The target is the HTH cro/C1-type domain-containing protein from Mobiluncus mulieris.

Target sequence: MKPNAFTVDTLISGEVRAEMARQKIGVIDLVAETSLTRNQLNDRINGRYQFSFGELDEVARVLGTSSIKIIQSARERAETQSPTTDRSAA

Starting minibinder: SREEAERMAEEMVDEAKGAANKFVYFIFALNMLLPEMKRDGYSKEDLKAAVDVAFDKFKEWLDKNNIKDVTDEQFEAARKFFEEEVDKMFANQ

This is the structural model for those sequences.
């Protein structure tokens, strides 16, 4: 199966939000520890704009993980939420 | 087969070349591909070949096109991560 690029970015944003909630880390904590502004973080966390790999890595370090693990988790979570790609074809 | 595994990796790399967020897409797509290959009966060696082909072809293309999505250090760390993931997928074999 071939992932859609916009779907990939959306899933990654969702995983970042899930990890933030799990650790009770807010946007203010990310502003303090990354090169991203509040507006940039809000745009990326809410899925309005993509995280570059480097930006994701900065955020991931604050969350105690890595960009690669966040991407892996996003893929794994998508698997459990949408086990087939043809659900809309019913 | 080994040849099919390598072809699948090359096709995935071709898609990553077209993505706006290239390295993020590449990592996501590889996380998708490897479990599918194992489920389809490919061997550990086939999956490792697919990982190596994917990283070699993508790196070659990124360098040729002077694309600086990630550092060489980040790129090789990702390769090592997936080599280890393949080992974990086949633990007890």
């Amino acid at each position: 199966m071939k992932p859609n690029a916009f779907t990939v970015d959306t899933l990654i944003s969702g995983e970042v939000r899930a990890e933030m909630a799990r650790q009770k880390i807010g946007v203010i904590d990310l502003v303090a520890e990354t090169s991203l502004t509040r507006n940039q973080l809000n745009d990326r966390i809410n899925g309005r704009y993509q995280f570059s790999f480097g930006e994701l890595d900065e955020v991931a370090r604050v969350l105690g993980t890595s960009s690669i693990k966040i991407i892996q988790s996003a893929r794994e979570r998508a698997e459990t939420q949408s086990p087939t790609t043809d659900r809309s074809a019913a | 087969s080994r040849e099919e595994a390598e072809r699948m990796a090359e096709e995935m790399v071709d898609e990553a070349k077209g993505a706006a967020n290239k390295f993020v897409y590449f990592i996501f797509a590889l996380n998708m591909l490897l479990p599918e290959m194992k489920r389809d009966g490919y061997s550990k060696e086939d999956l490792k070949a697919a990982v190596d082909v994917a990283f070699d072809k993508f790196k070659e293309w990124l360098d040729k096109n002077n694309i600086k999505d990630v550092t060489d250090e980040q790129f090789e760390a990702a390769r090592k991560f997936f080599e280890e993931e393949v080992d974990k997928m086949f633990a007890n074999q």

All structures and binding effects described here were computed, not measured.

The first step was F82->L, which was predicted to leave binding about the same. Neither side chain at this helix 4 position held a lasting contact with the target, which probably explains the indifference. The starting design remained the incumbent, the best design so far.

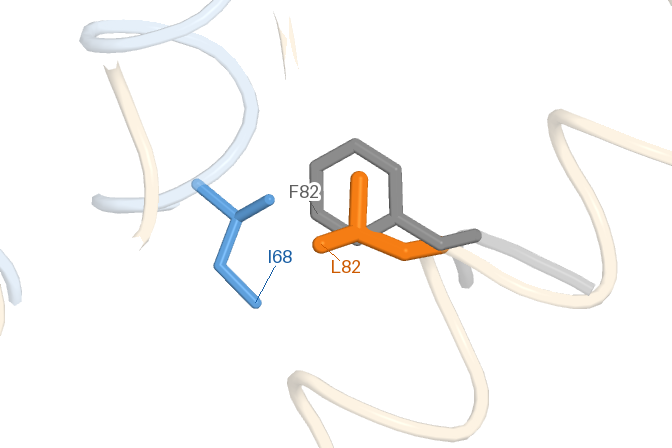
F82->L near the target's I68, with the old side chain gray, the new one orange and target residues blue. Only one of the repeated predictions is pictured each time, with dashes for its possible hydrogen bonds; a bond that most other predictions lack is treated as absent in the text.

Next came E15->D + V24->H + F81->E, which impaired predicted binding. D15 kept the salt bridge to the target's K2. In helix 2, V24 had rested against the target's F53 and I71, and histidine reached further, bringing a polar ring among hydrophobic side chains. E81 only grazed the target's I68 and Q72, where phenylalanine had packed. Either loss of hydrophobic character could have been costly.

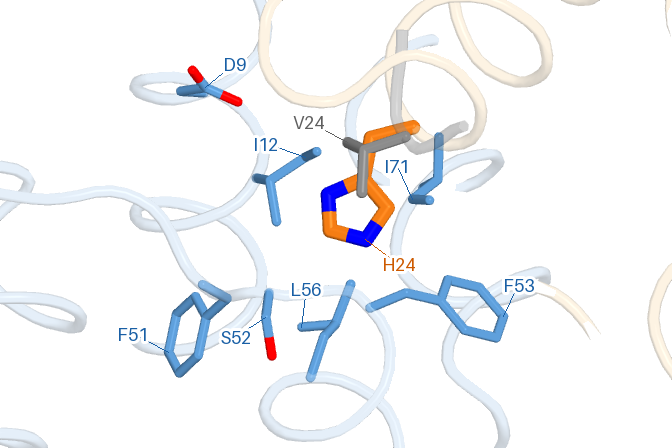
V24->H among the target's I12, F51, F53, L56 and I71.

In the model, V24->I + F28->A + A78->S made the binder far less sticky. F28, in helix 2, had lain across the target's P3, V8, L11, I71, A74 and R75, while alanine reached only V8. I24 kept valine's partners and added the target's I12, and position 78 stayed marginal. Removing the ring was the likeliest cause, though it was not tested alone.

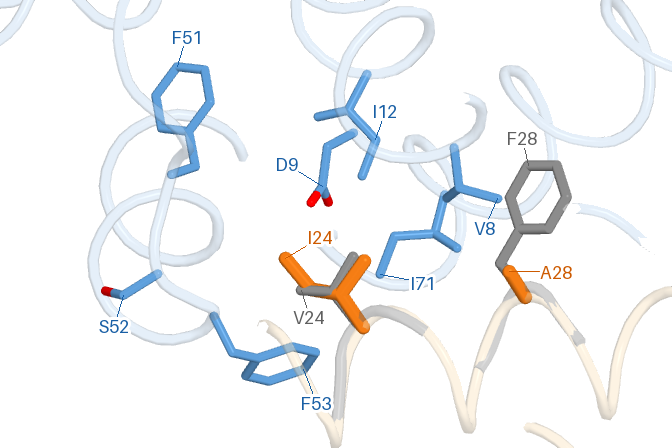
V24->I + F28->A with the target's V8, I12, F53 and I71.

Engineered into the incumbent, V24->Y loosened predicted binding drastically, and the binder could no longer be placed reliably on the target. This was a lone edit, so position 24 was responsible. The space beside the target's F53 and I71 that suited valine was probably too tight for tyrosine.

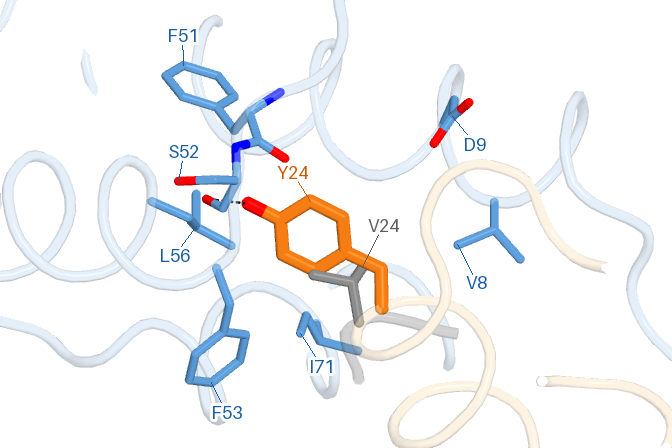
V24->Y near the target's V8, F53, L56 and I71.

For the F81->Y variant, predicted binding was on par with the incumbent's. The ring still leaned on the target's I68, and tyrosine made a hydrogen bond to Q72. Meanwhile the binder's N31 lost its own bond to Q72, so the new one may have been merely a trade.

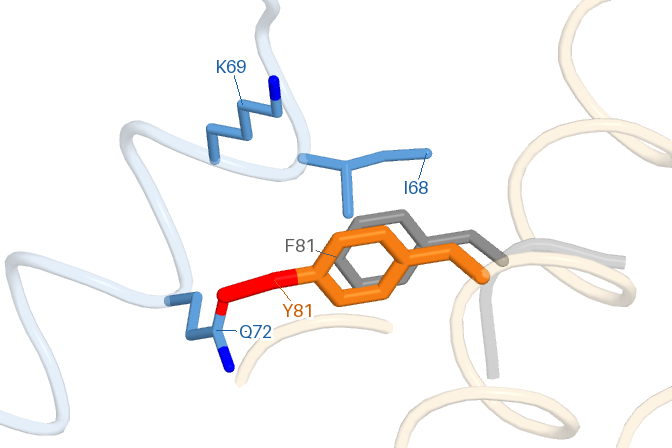
F81->Y beside the target's I68, K69 and Q72.

For Q74->R, the computed verdict was an equivalent binder. Arginine in helix 4 kept glutamine's contact with the target's F53 and formed a salt bridge to D57, but the bridge between the binder's E15 and the target's K2 disappeared. An attractive new charge pair brought no net gain.

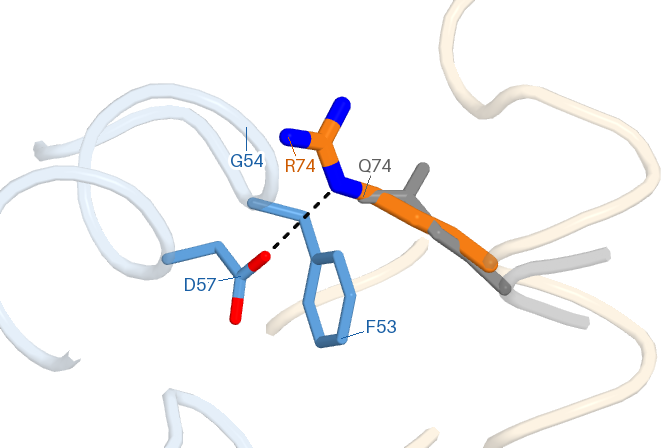
Q74->R with the target's F53, G54 and D57.

E15->K + N31->H + P35->N + F81->Y was predicted to weaken binding. K15 put a positive charge where glutamate had paired with the target's K2, and the contact vanished. H31 gave up asparagine's hydrogen bonds to the target's Q72 and R75 for one to the backbone of I68, while N35 settled against R75. Since Y81 had been neutral alone, suspicion fell on the other edits.

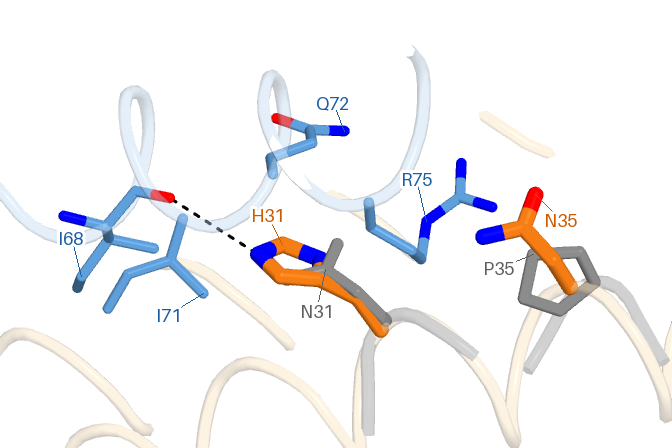
N31->H + P35->N near the target's I68, I71, Q72 and R75.

N31->D, in helix 2, improved predicted binding. Asparagine had hydrogen-bonded to the target's Q72 and, through the backbone, to R75. Aspartate is nearly the same shape but negatively charged, and it kept the Q72 bond while forming a salt bridge with R75. That pairing probably drove the gain, even though the binder's Y25 slipped off the target's P3. This design became the incumbent.

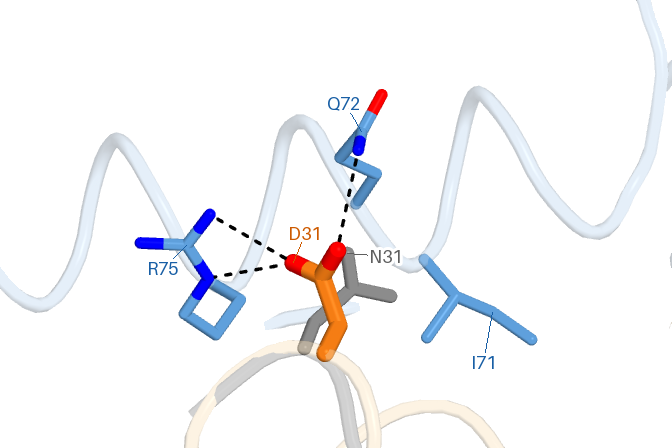
N31->D with the target's I71, Q72 and R75.

M12->V + V24->T + M32->Q + E36->D left the modelled binder about as sticky as before. T24 held the target's I71 but lost I12 and F53, and Q32 held R75 but lost K2 and P3. D36 sat near the target's like-charged E79, and position 12 stayed out of contact. A new salt bridge from the binder's E11 to the target's K2 and a restored Y25 hydrogen bond may have compensated. The incumbent stayed.

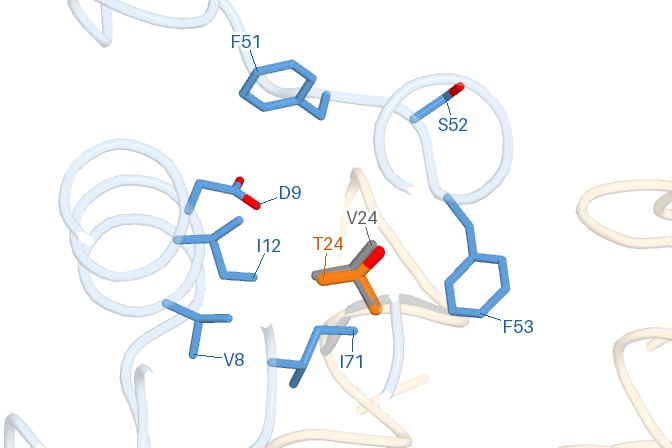
V24->T near the target's I12, F53 and I71.

Introduced together, V24->Q + F28->V + R39->D + F81->L loosened predicted binding severely, leaving no trustworthy bound structure to read. The edits made position 24 polar, removed the rings at 28 and 81, and placed an acid near the target's E79. Any of these could have contributed.

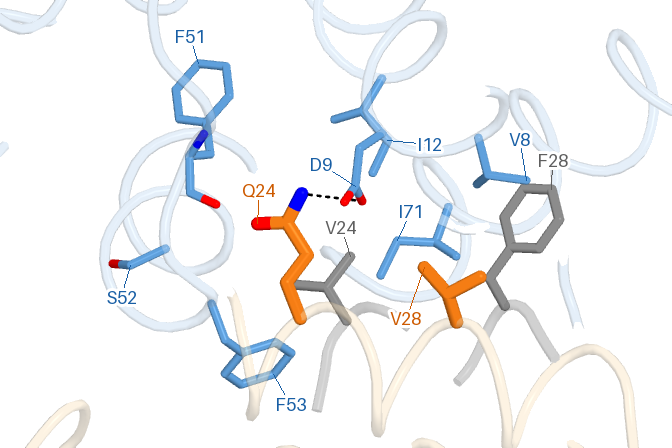
V24->Q + F28->V near the target's V8, I12, F53 and I71.

The A19->L + F28->W + Q74->M + E85->D variant was expected to bind more weakly than the incumbent. Tryptophan kept all of phenylalanine's partners and added the target's I12. M74 added contact with the target's D57, and D85 hydrogen-bonded to Q72. Only L19, in a loop, lost anything, a faint touch on the target's A5. The contacts did not explain the decline.

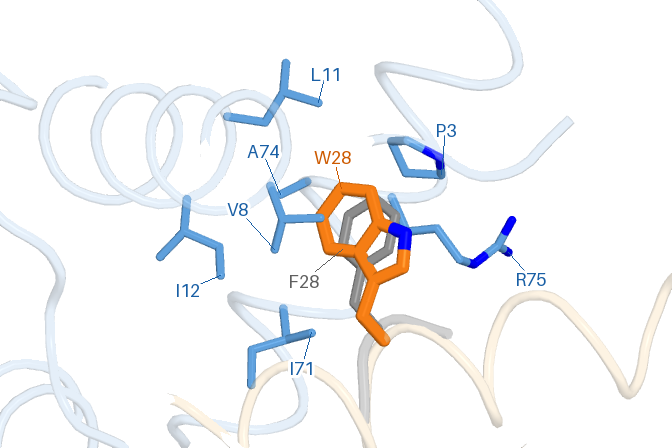
F28->W among the target's P3, V8, L11, I12, I71, A74 and R75.

With V24->T + I27->V + M32->Q + D69->Q, the predicted verdict was an impaired binder. T24 again lost the target's I12 and F53, and Q32 again kept only R75. V27 touched the target's I71 as isoleucine had, and position 69 stayed clear of the interface. T24 and Q32 had been tolerated together earlier, so their cost may have depended on the accompanying edits.

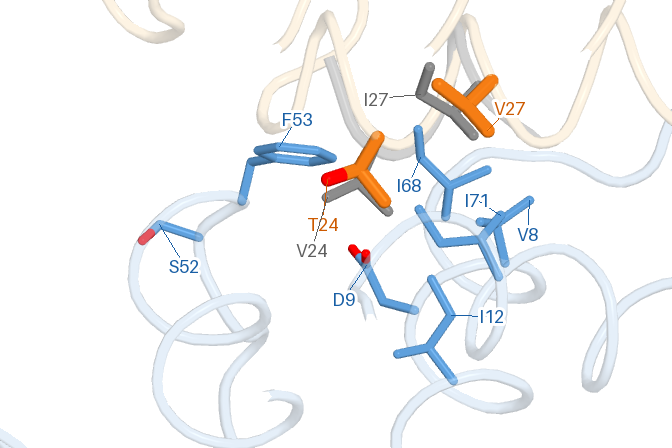
V24->T + I27->V near the target's I12, F53, I68 and I71.

On this prediction, D31->N + M32->I + V70->L + F82->V made binding much weaker. Returning to asparagine removed the salt bridge to the target's R75, undoing the earlier gain. I32 lost the target's K2, and although L70 stayed on F53, the binder's Q74 came away from it. V82 made no stable contact. The reversal at 31 probably explained only part of so large a drop.

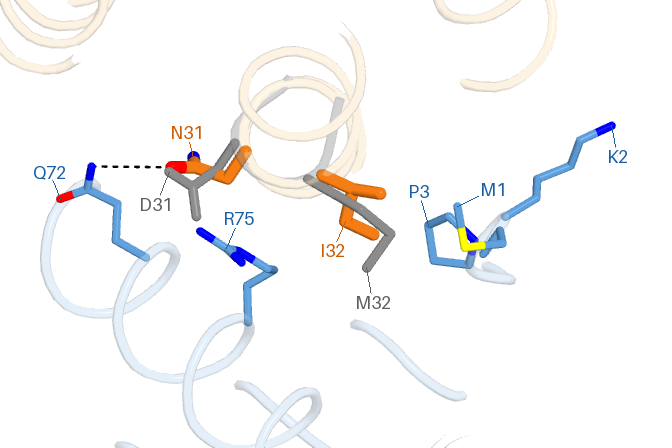
D31->N + M32->I with the target's K2, P3, Q72 and R75.

I27->V + F28->Y + M32->Q, all in helix 2, improved computed binding and gave a new incumbent. Tyrosine covered the same target patch as phenylalanine, V27 stayed on I71, and Q32 touched P3 and R75. The binder's Y25 regained its hydrogen bond to the backbone of the target's P3, and A29 also closed on that proline. V27 and Q32 had appeared in a weaker design, which hinted at Y28 or a better joint fit, but nothing isolated the cause.

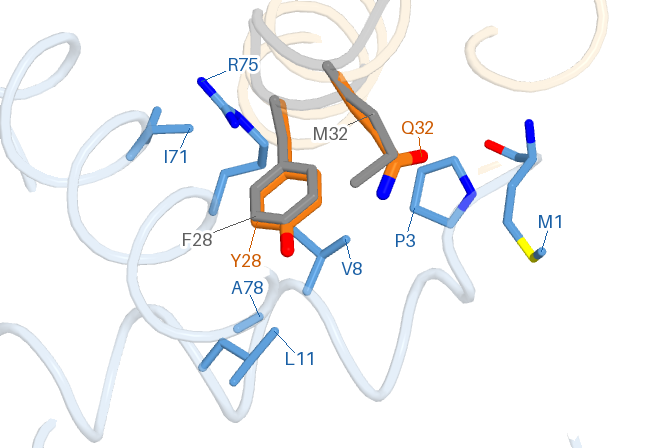
F28->Y + M32->Q with the target's P3, V8, L11, I71 and R75.

In the model, M12->V + G18->K + A19->V + L62->M rendered the binder stickier, and these edits were carried forward too. Alanine at loop position 19 had only brushed the target's A5, whereas valine sat firmly against it. The other positions made no lasting target contact, though replacing glycine with lysine could have steadied helix 1. Their separate contributions were unknown.

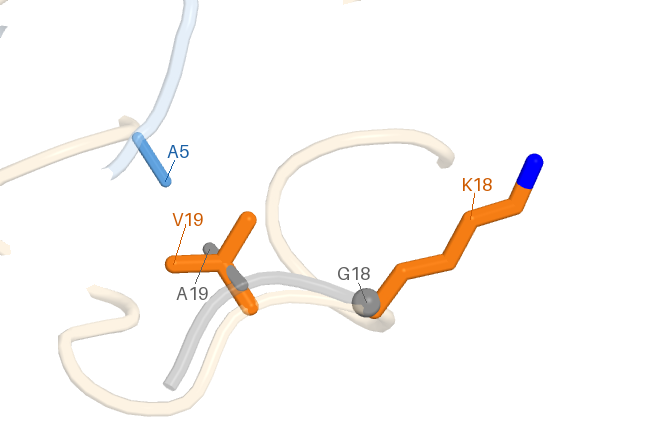
A19->V + G18->K near the target's A5.

Built into that incumbent, V19->L + Y25->W + P35->N + E36->D loosened predicted binding sharply. Tryptophan, in helix 2, kept the target's A5 and V8 but lost P3, including tyrosine's hydrogen bond to its backbone. L19 still met the target's A5, N35 met R75, and D36 lost a slight touch on M1. The binder's E15 and N21 also lost their polar links to the target's K2 and D9, suggesting a disturbed grip on its N-terminal region.

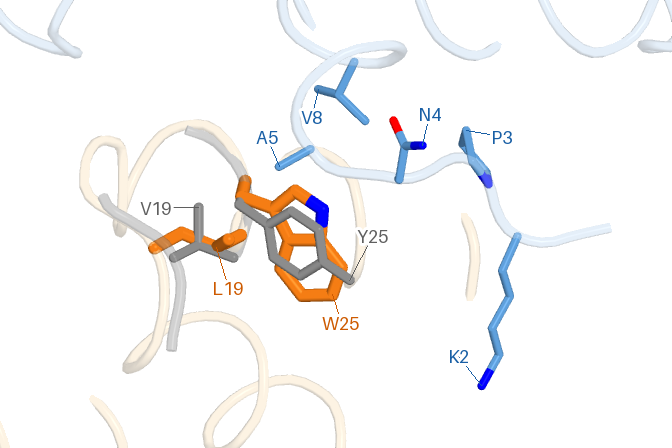
Y25->W + V19->L with the target's K2, P3, A5 and V8.

The best design therefore carried M12->V + G18->K + A19->V + I27->V + F28->Y + N31->D + M32->Q + L62->M. It was predicted to bind far better than the start, with a confidently modelled interface.

Final sequence: SREEAERMAEEVVDEAKKVANKFVYFVYALDQLLPEMKRDGYSKEDLKAAVDVAFDKFKEWMDKNNIKDVTDEQFEAARKFFEEEVDKMFANQ

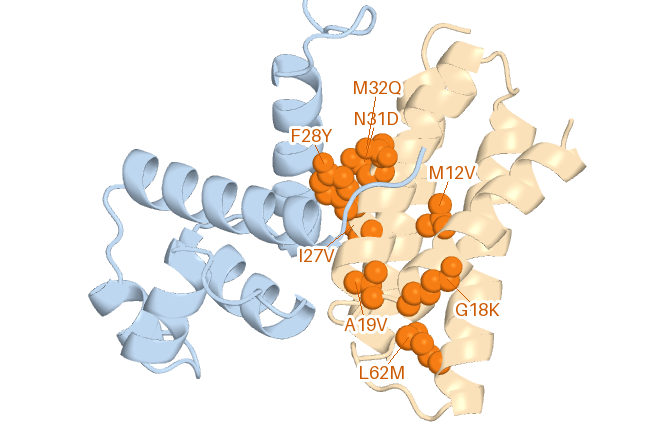
The final complex, with the target pale blue, the binder pale orange and side chains that differ from the start as orange spheres.

Against this target, the predictions favored an interface centered on binder helix 2. Position 28 did best with tyrosine or phenylalanine over the target's P3, V8, L11 and I71, and position 24 with a compact hydrophobic residue such as valine beside F53. The clearest single gain was aspartate at 31, pairing with the target's R75 while hydrogen-bonding to Q72.

Around that core, the best design kept an acid at 15 for the target's K2, valine at 19 against A5, asparagine at 21 for D9 and the F51 backbone, and tyrosine at 25 for P3. Its F23, V70 and Q74 covered the target's F53, while a ring at 81, either phenylalanine or tyrosine, suited I68.

The predictions argued most directly against tyrosine at 24. From combined edits, they also cautioned against histidine or glutamine there, small residues at 28, tryptophan at 25 or 28, lysine at 15 and losing the ring at 81. Extra contacts alone did not reliably improve predicted binding.